Designing a minibinder against Holliday junction resolvase

The target is Holliday junction resolvase: MVFHDQRPVEPLRIVSIDPGTETMGCSLLGLHPITLEQSYFESFTMRGSVLNYYWGNVLHDGFSRDSRLLALEDQLVQYFCRVQPHIVVYEDNYLGASPQSFKALIEACVCIRQAIWRYNPYMPSYTVKPNQAKSTVNAIAKRGMTQEERKELVRQGLMHYQPLRVPPLILASLDEHSVDSVAIGAYALQEISNEILTGEWRMP

The starting minibinder is: MRPVRVKHIFPWSDGTLEVWYENQEGEERSVSFEAPPELFNAESIRLIAEELEESLAEGDLSRFRIRLFGRRR

Predicted complex (target, then binder):
Amino acid sequence: MVFHDQRPVEPLRIVSIDPGTETMGCSLLGLHPITLEQSYFESFTMRGSVLNYYWGNVLHDGFSRDSRLLALEDQLVQYFCRVQPHIVVYEDNYLGASPQSFKALIEACVCIRQAIWRYNPYMPSYTVKPNQAKSTVNAIAKRGMTQEERKELVRQGLMHYQPLRVPPLILASLDEHSVDSVAIGAYALQEISNEILTGEWRMP
Amino acid sequence: MRPVRVKHIFPWSDGTLEVWYENQEGEERSVSFEAPPELFNAESIRLIAEELEESLAEGDLSRFRIRLFGRRR
């Protein structure tokens, strides 16, 4: 085995995730550790109903939350093994939702952590608060907005977001879960960039 | 003296594993090496971390190679 003195020079691969028990928005993003150039590669919405026949049959649960979460976990592991991220970021649970929504978010976050551990237990992972992602892309709701207007703030913010350029036709085609995952990633890319610039970044 | 502790393992596109660890003084350091693709899984990564922690604590990475791949005798 040959040991090297220097790491390869290529972008960090970051996967950002908008958690859910039915769907998870996922994005693959890049950050060059020297130039700090931010890159968009892909987004998609992962669905717990996809490839869940095995778990639904084992659990006899009629595609309940448990079989959806197990199917999502399997899909996450497969995705991580395919794209081999260096970092995973996901949105943290938050105060203010109903107790049932809070419980569901905790379960989704555990699912993500278990997928991380099954892929690479030595991969760093971070959480992002919802307001951090929205603030980064200027998507904070204003008084008087309808719910439909609020749902589009993140996409509109990303259209004008200079550090991370999502191709406009792709951005227009993404569903809300994928759009939200991009914003979660945008915050993380900015925070990692700031840590590199200040010399506080000790890990890639 | 505290044990060496592996913190993070990064797989790079050229087949390099980059390992970040805390040494016995608590300082963060890294080593990088080429690894076959079949080692890019959670179980092999755990074994790599365990063997590397022992080798780094002893200051002898030649033992890391021997202990990771094993001797069948």

Every structure and outcome here is a computed prediction, and none comes from a binding experiment.

What does His8Leu + Asp14Ala do to the starting binder? Prediction: it is expected to hurt badly. His8, in the binder's first strand, rests against the target's Pro124 and Met203, while Asp14, in the following loop, meets the target's Pro8. Neither replacement keeps a steady contact, and the binder shifts position. The starting sequence remains the working design.

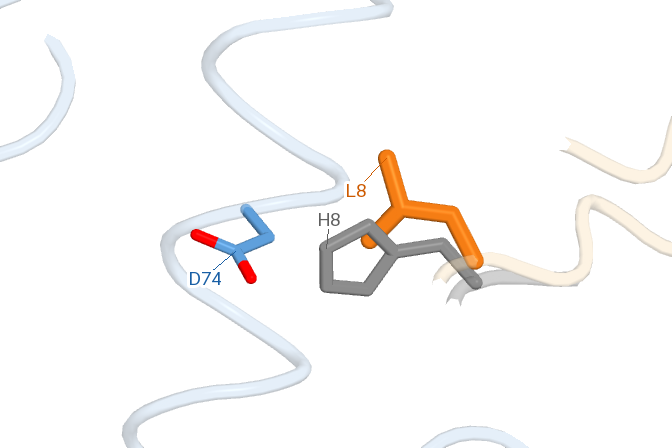
His8Leu with the target's Asp74, the old binder overlaid on the new pose; in close-ups, old side chains are gray, new ones orange and target residues blue. In every panel, a dashed line is a polar contact in that particular model; the description keeps to bonds found in a majority of the models.

How does His8Tyr + Phe10Trp fare? Prediction: this pair should help. Tyr8 keeps the histidine's contacts and adds the target's Pro204. Farther along the strand, Trp10 still lies against the target's His86 and Pro124, trades Pro204 for Leu12 and Trp201, and hydrogen bonds to the His86 backbone. Larger rings plausibly cover this mostly nonpolar surface better, and tryptophan has an NH donor that phenylalanine lacks. Both mutations enter the working design.

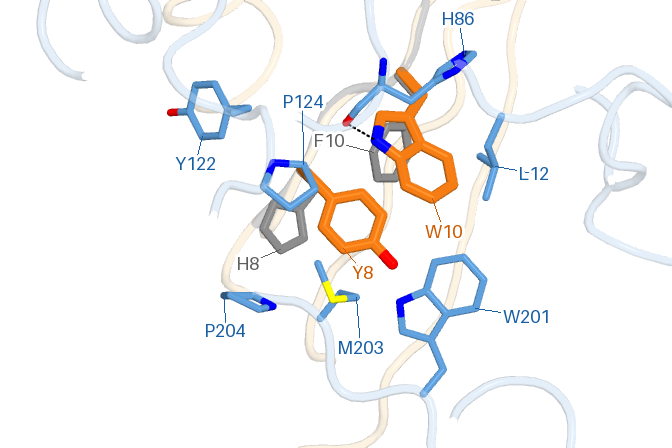
His8Tyr + Phe10Trp among the target's Leu12, His86, Pro124, Trp201, Met203 and Pro204.

What about Trp12Arg + Gln24Pro? Prediction: the candidate is expected to hurt. Trp12, at the end of the first strand, spreads across the target's Arg7, Pro8, Glu10, Leu12 and His86. Arginine hydrogen bonds to the Pro8 backbone, but loses Leu12 and His86 and brings its positive charge close to Arg7. Loop position 24 has no steady target contact in either form.

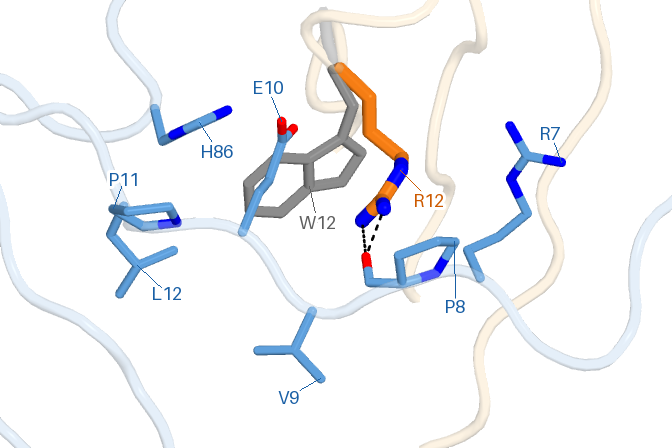
Trp12Arg with the target's Arg7, Pro8, Glu10, Leu12 and His86.

And Tyr8Trp + Trp12Arg? Prediction: expect this combination to hurt too. Trp8 touches the same target residues as tyrosine, so the bigger ring finds no new partner. Arg12 again gives up the target's Leu12 and His86 and sits near its Arg7, making it the likelier cause.

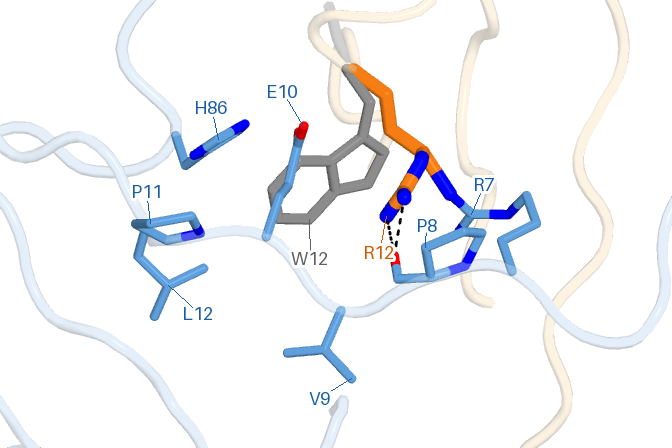
Trp12Arg beside the target's Arg7, Glu10, Leu12 and His86.

What comes of Asp14Leu + Ile45Phe? Prediction: little change is expected, so the working design stands. Asp14 only grazes the target, and leucine loses that touch. In the first helix, Phe45 keeps isoleucine's contacts with the target's Asn120 and Tyr122 but not Pro121. Nearby, the binder's Ala42 gains a backbone hydrogen bond to the target's Tyr119 while the binder's Phe40 loses its contacts, so gains and losses may cancel.

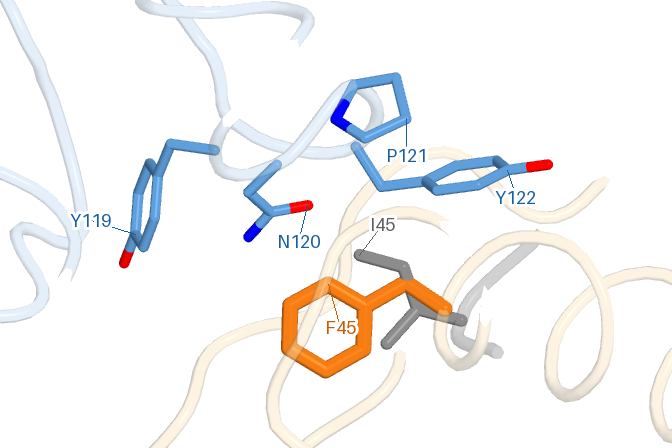
Ile45Phe by the target's Tyr119, Asn120, Pro121 and Tyr122.

Where does Ala49Pro + Arg65Ala lead? Prediction: the mutations are likely to hurt. Position 49 still touches the target's Tyr122, and Ala65, in the second helix, settles against the target's Met1. These contacts do not explain the decline. Proline lacks a backbone NH, however, and may disturb the first helix.

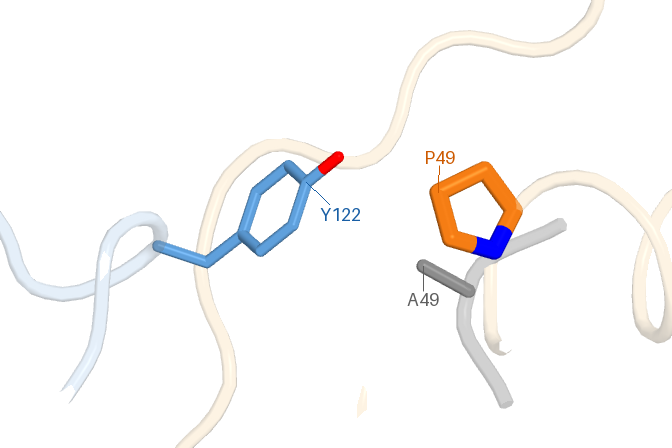
Ala49Pro next to the target's Tyr122.

How does the binder take Trp10His + Phe64Tyr? Prediction: this is expected to hurt a great deal. His10 keeps the target's His86 and Pro124 and picks up Met203, but loses Leu12, Trp201 and the hydrogen bond to the His86 backbone. Its smaller, more polar ring probably fills the site poorly. In the second helix, Tyr64 also loses phenylalanine's contacts with the target's Met1 and Phe3.

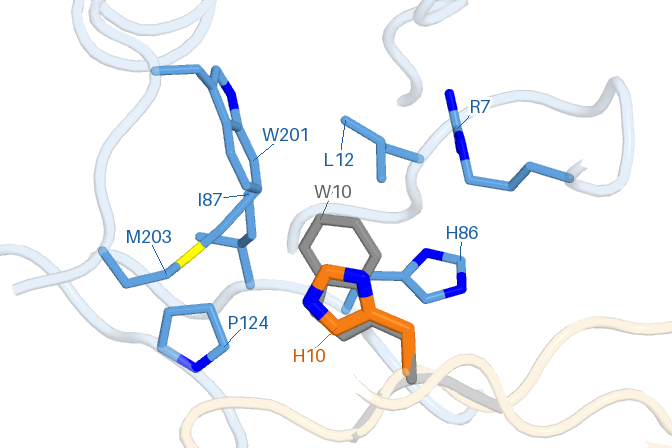
Trp10His among the target's Leu12, His86, Pro124, Trp201 and Met203.

What happens with Ile9His + Thr16His? Prediction: it should hurt severely, and the binder can no longer be placed with confidence. Ile9 lies against the target's Tyr122, and its backbone hydrogen bonds to Tyr122 and Asn120. Thr16, in the second strand, merely brushes the target's Pro8. Losing a strand-favoring side chain at the Ile9 anchor is a plausible cause, though the uncertain structure cannot confirm it.

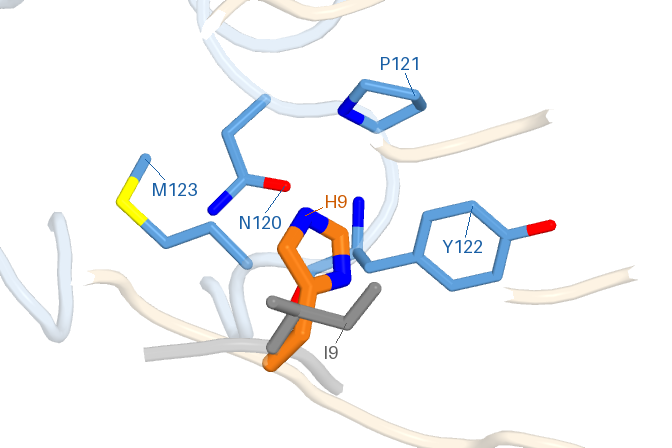
Ile9His overlaid on the earlier design's pose, with the target's Asn120, Pro121, Tyr122 and Met123.

What is the effect of Thr16Val + Glu28Thr? Prediction: it should neither help nor hurt. Position 16 swaps a faint touch on the target's Pro8 for one on His4, and position 28, in the third strand, loses a marginal contact with the target's Trp201. Both seem peripheral, and neither mutation is kept.

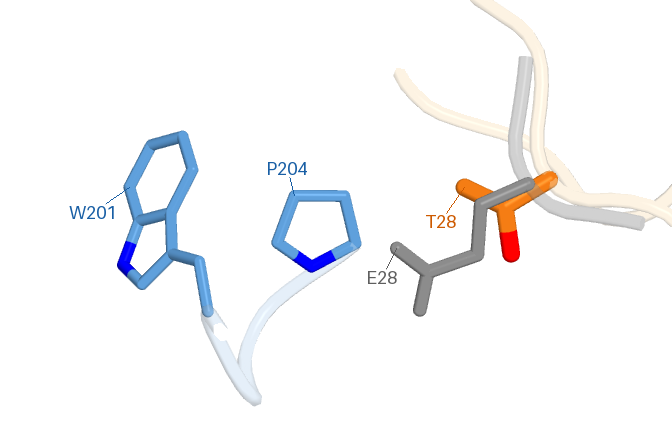
Glu28Thr near the target's Trp201 and Pro204.

How about Glu18Lys + Ser32Ala? Prediction: together they are expected to hurt. Glu18, in the second strand, forms a salt bridge with the target's Arg7. Lysine reverses the charge, loses the bridge and lies against the target's Pro204 instead. In the third strand, Ala32 loses serine's contact and backbone hydrogen bond with the target's His4. Either loss could matter.

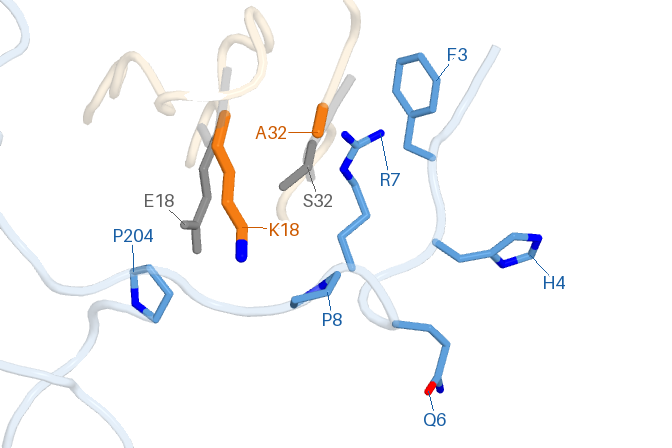
Glu18Lys + Ser32Ala with the target's Phe3, His4, Arg7 and Pro204.

What does Trp20Glu + Val31Met bring? Prediction: this candidate should hurt. Trp20, in the second strand, lightly touches the target's Arg7, and Val31, in the third, rests on the target's Phe3. Both contacts vanish, and glutamate forms no salt bridge in return. The binder's Trp10 also loses the target's Leu12, suggesting that the effect spreads across the sheet.

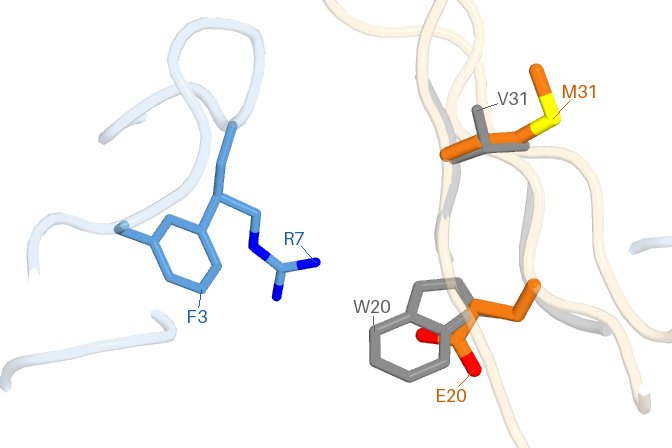
Trp20Glu + Val31Met with the target's Phe3 and Arg7.

What follows from Trp12Arg + Ser32Thr? Prediction: the pair is expected to hurt. Thr32 keeps the backbone hydrogen bond to the target's His4. Arg12 now forms a salt bridge with the target's Glu10, yet still sits near Arg7 and misses Leu12 and His86. Arginine is never tested alone here, but its repeated showing suggests that polar bonds do not replace tryptophan's broad surface.

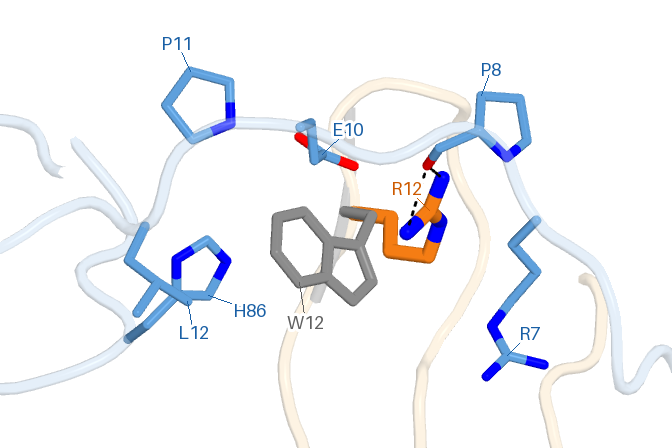
Trp12Arg with the target's Arg7, Pro8, Glu10, Leu12 and His86.

How does Tyr8His + Ser13Ala compare? Prediction: it is likely to hurt. His8 hydrogen bonds to the backbone of the target's Pro204 but loses tyrosine's packing against that residue. In the loop, Ala13 keeps its backbone hydrogen bond to the target's Glu10 but lacks the hydroxyl for the side-chain bond. The binder's Asp14 also ends up near Glu10, where the negative charges may repel.

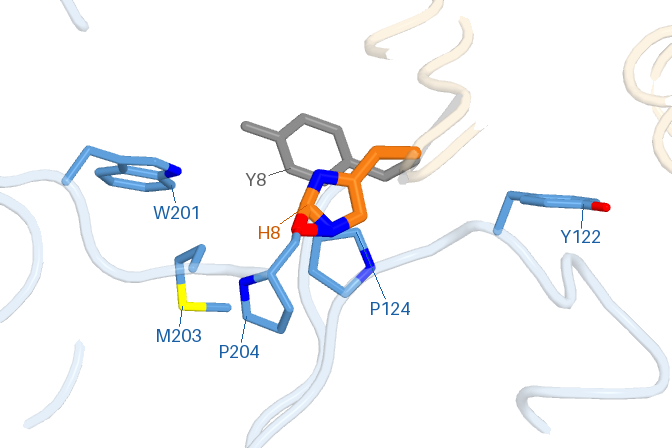
Tyr8His near the target's Pro124, Met203 and Pro204.

What of Tyr8Asp + Glu18Met? Prediction: these should hurt greatly, leaving no reliable placement for the binder. Aspartate puts a small charged group where a ring covered the target's Pro124, Met203 and Pro204. Methionine cannot maintain the salt bridge to the target's Arg7. Both are plausible causes.

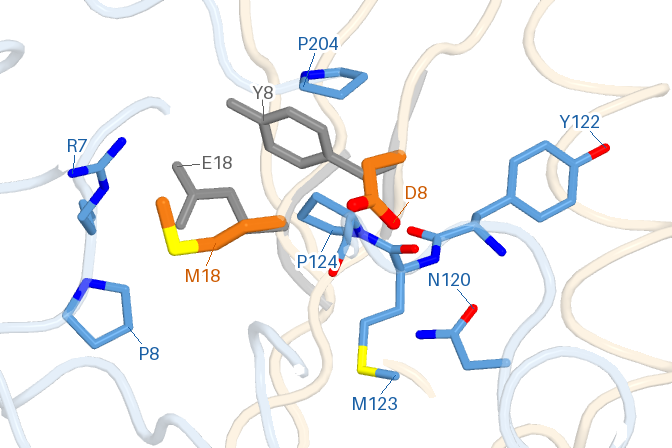
Tyr8Asp + Glu18Met overlaid on the earlier design's pose, with the target's Arg7, Pro124 and Pro204.

What does Ile45Tyr + Phe69Leu do? Prediction: it is expected to help. Tyr45 lies against the target's Asn120 and Tyr122 but leaves Pro121, and Leu69, in the second helix, gives up the target's Met1. The binder's Ser13 regains a hydrogen bond to the target's Arg13, while the binder's Phe40 loses its contacts. Tyrosine may suit this partly polar patch, but the earlier Phe45 had the same partners without a gain, so the contacts leave the cause unclear. Both mutations join the working design.

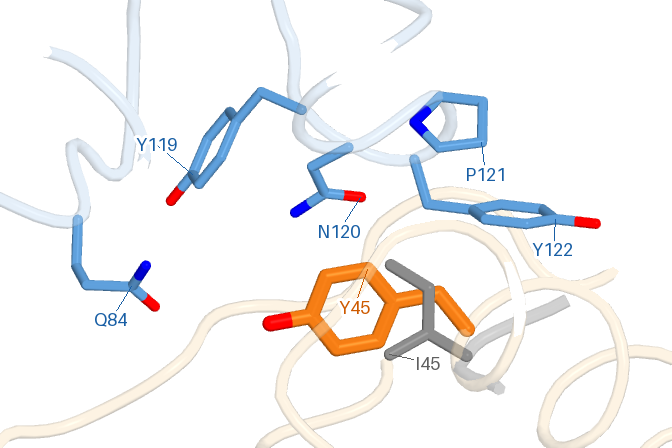
Ile45Tyr with the target's Gln84, Tyr119, Asn120, Pro121 and Tyr122.

Next, what about Lys7Asn + Arg46Glu? Prediction: no real difference is expected, and the working design is unchanged. Position 7, in the first strand, only skims the target either way. In the first helix, Glu46 loosens arginine's contact with the target's Pro121, and neighboring Tyr45 loses the target's Tyr122. Neither positive charge appears essential.

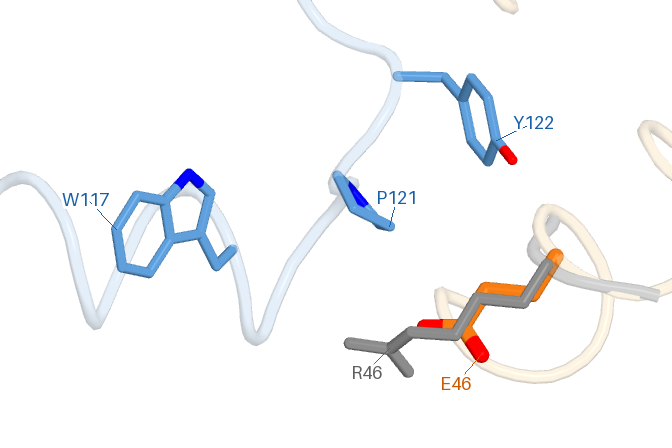
Arg46Glu near the target's Trp117, Pro121 and Tyr122.

How does Trp10Tyr + Tyr45Thr turn out? Prediction: it is expected to hurt. Tyr10 keeps the target's His86 and Pro124 and adds Met203, but loses Leu12, Pro204 and the hydrogen bond to the His86 backbone. The shorter Thr45 reaches the target's Tyr122 but not Asn120. Reduced coverage at either site could be responsible.

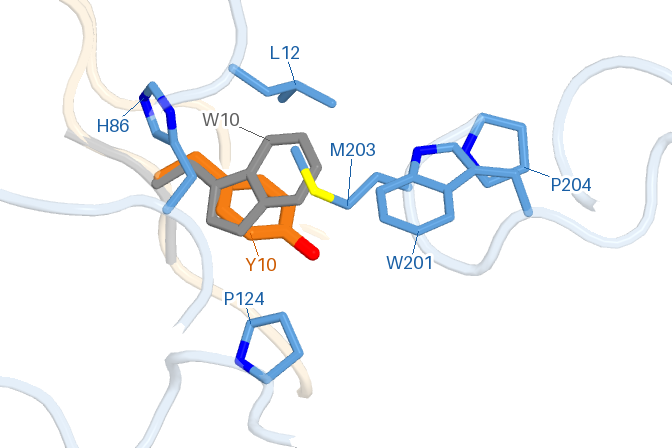
Trp10Tyr among the target's Leu12, His86, Pro124, Met203 and Pro204.

The best design carries His8Tyr + Phe10Trp + Ile45Tyr + Phe69Leu. It is predicted to bind far better than the start, with a confidently modelled interface.

Its sequence is: MRPVRVKYIWPWSDGTLEVWYENQEGEERSVSFEAPPELFNAESYRLIAEELEESLAEGDLSRFRIRLLGRRR

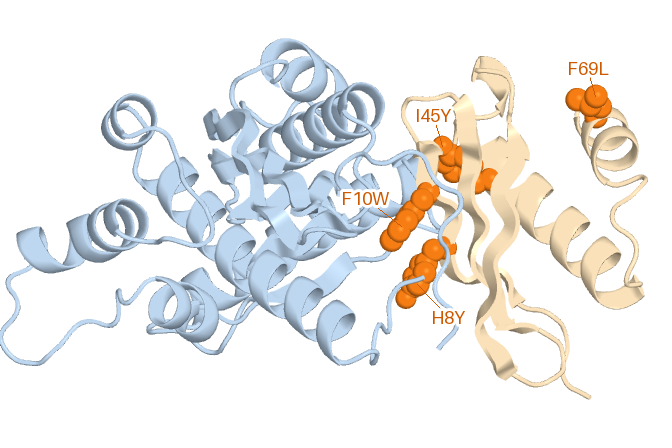
The final complex, with the target pale blue, the binder pale orange and side chains that differ from the start as orange spheres.

So what does this target want? The predictions favor an interface carried by the binder's first strand and the following loop, though paired mutations leave individual contributions uncertain. Tyr8 supplies a ring for the target's Pro124 and Pro204, and Ile9 pairs its backbone with the target's Tyr122. Trp10 and Trp12 provide broad aromatic surfaces against the target's Leu12 and His86, with Trp10 adding a hydrogen bond. The backbone of Pro11 bonds to the target's Arg13 and His86, and Ser13 offers a small polar side chain to the target's Glu10 and Arg13. The binder's Val6, Tyr45 and Ala49 complete the packing around the target's Tyr122.

The predictions also favor keeping the binder's Glu18, Trp20, Val31 and Ser32, and are more tolerant at positions 7, 14, 28 and 46. They argue against leucine or aspartate at 8, histidine at 9, smaller rings at 10, positive charge at 12 near the target's Arg7, and proline within the first helix.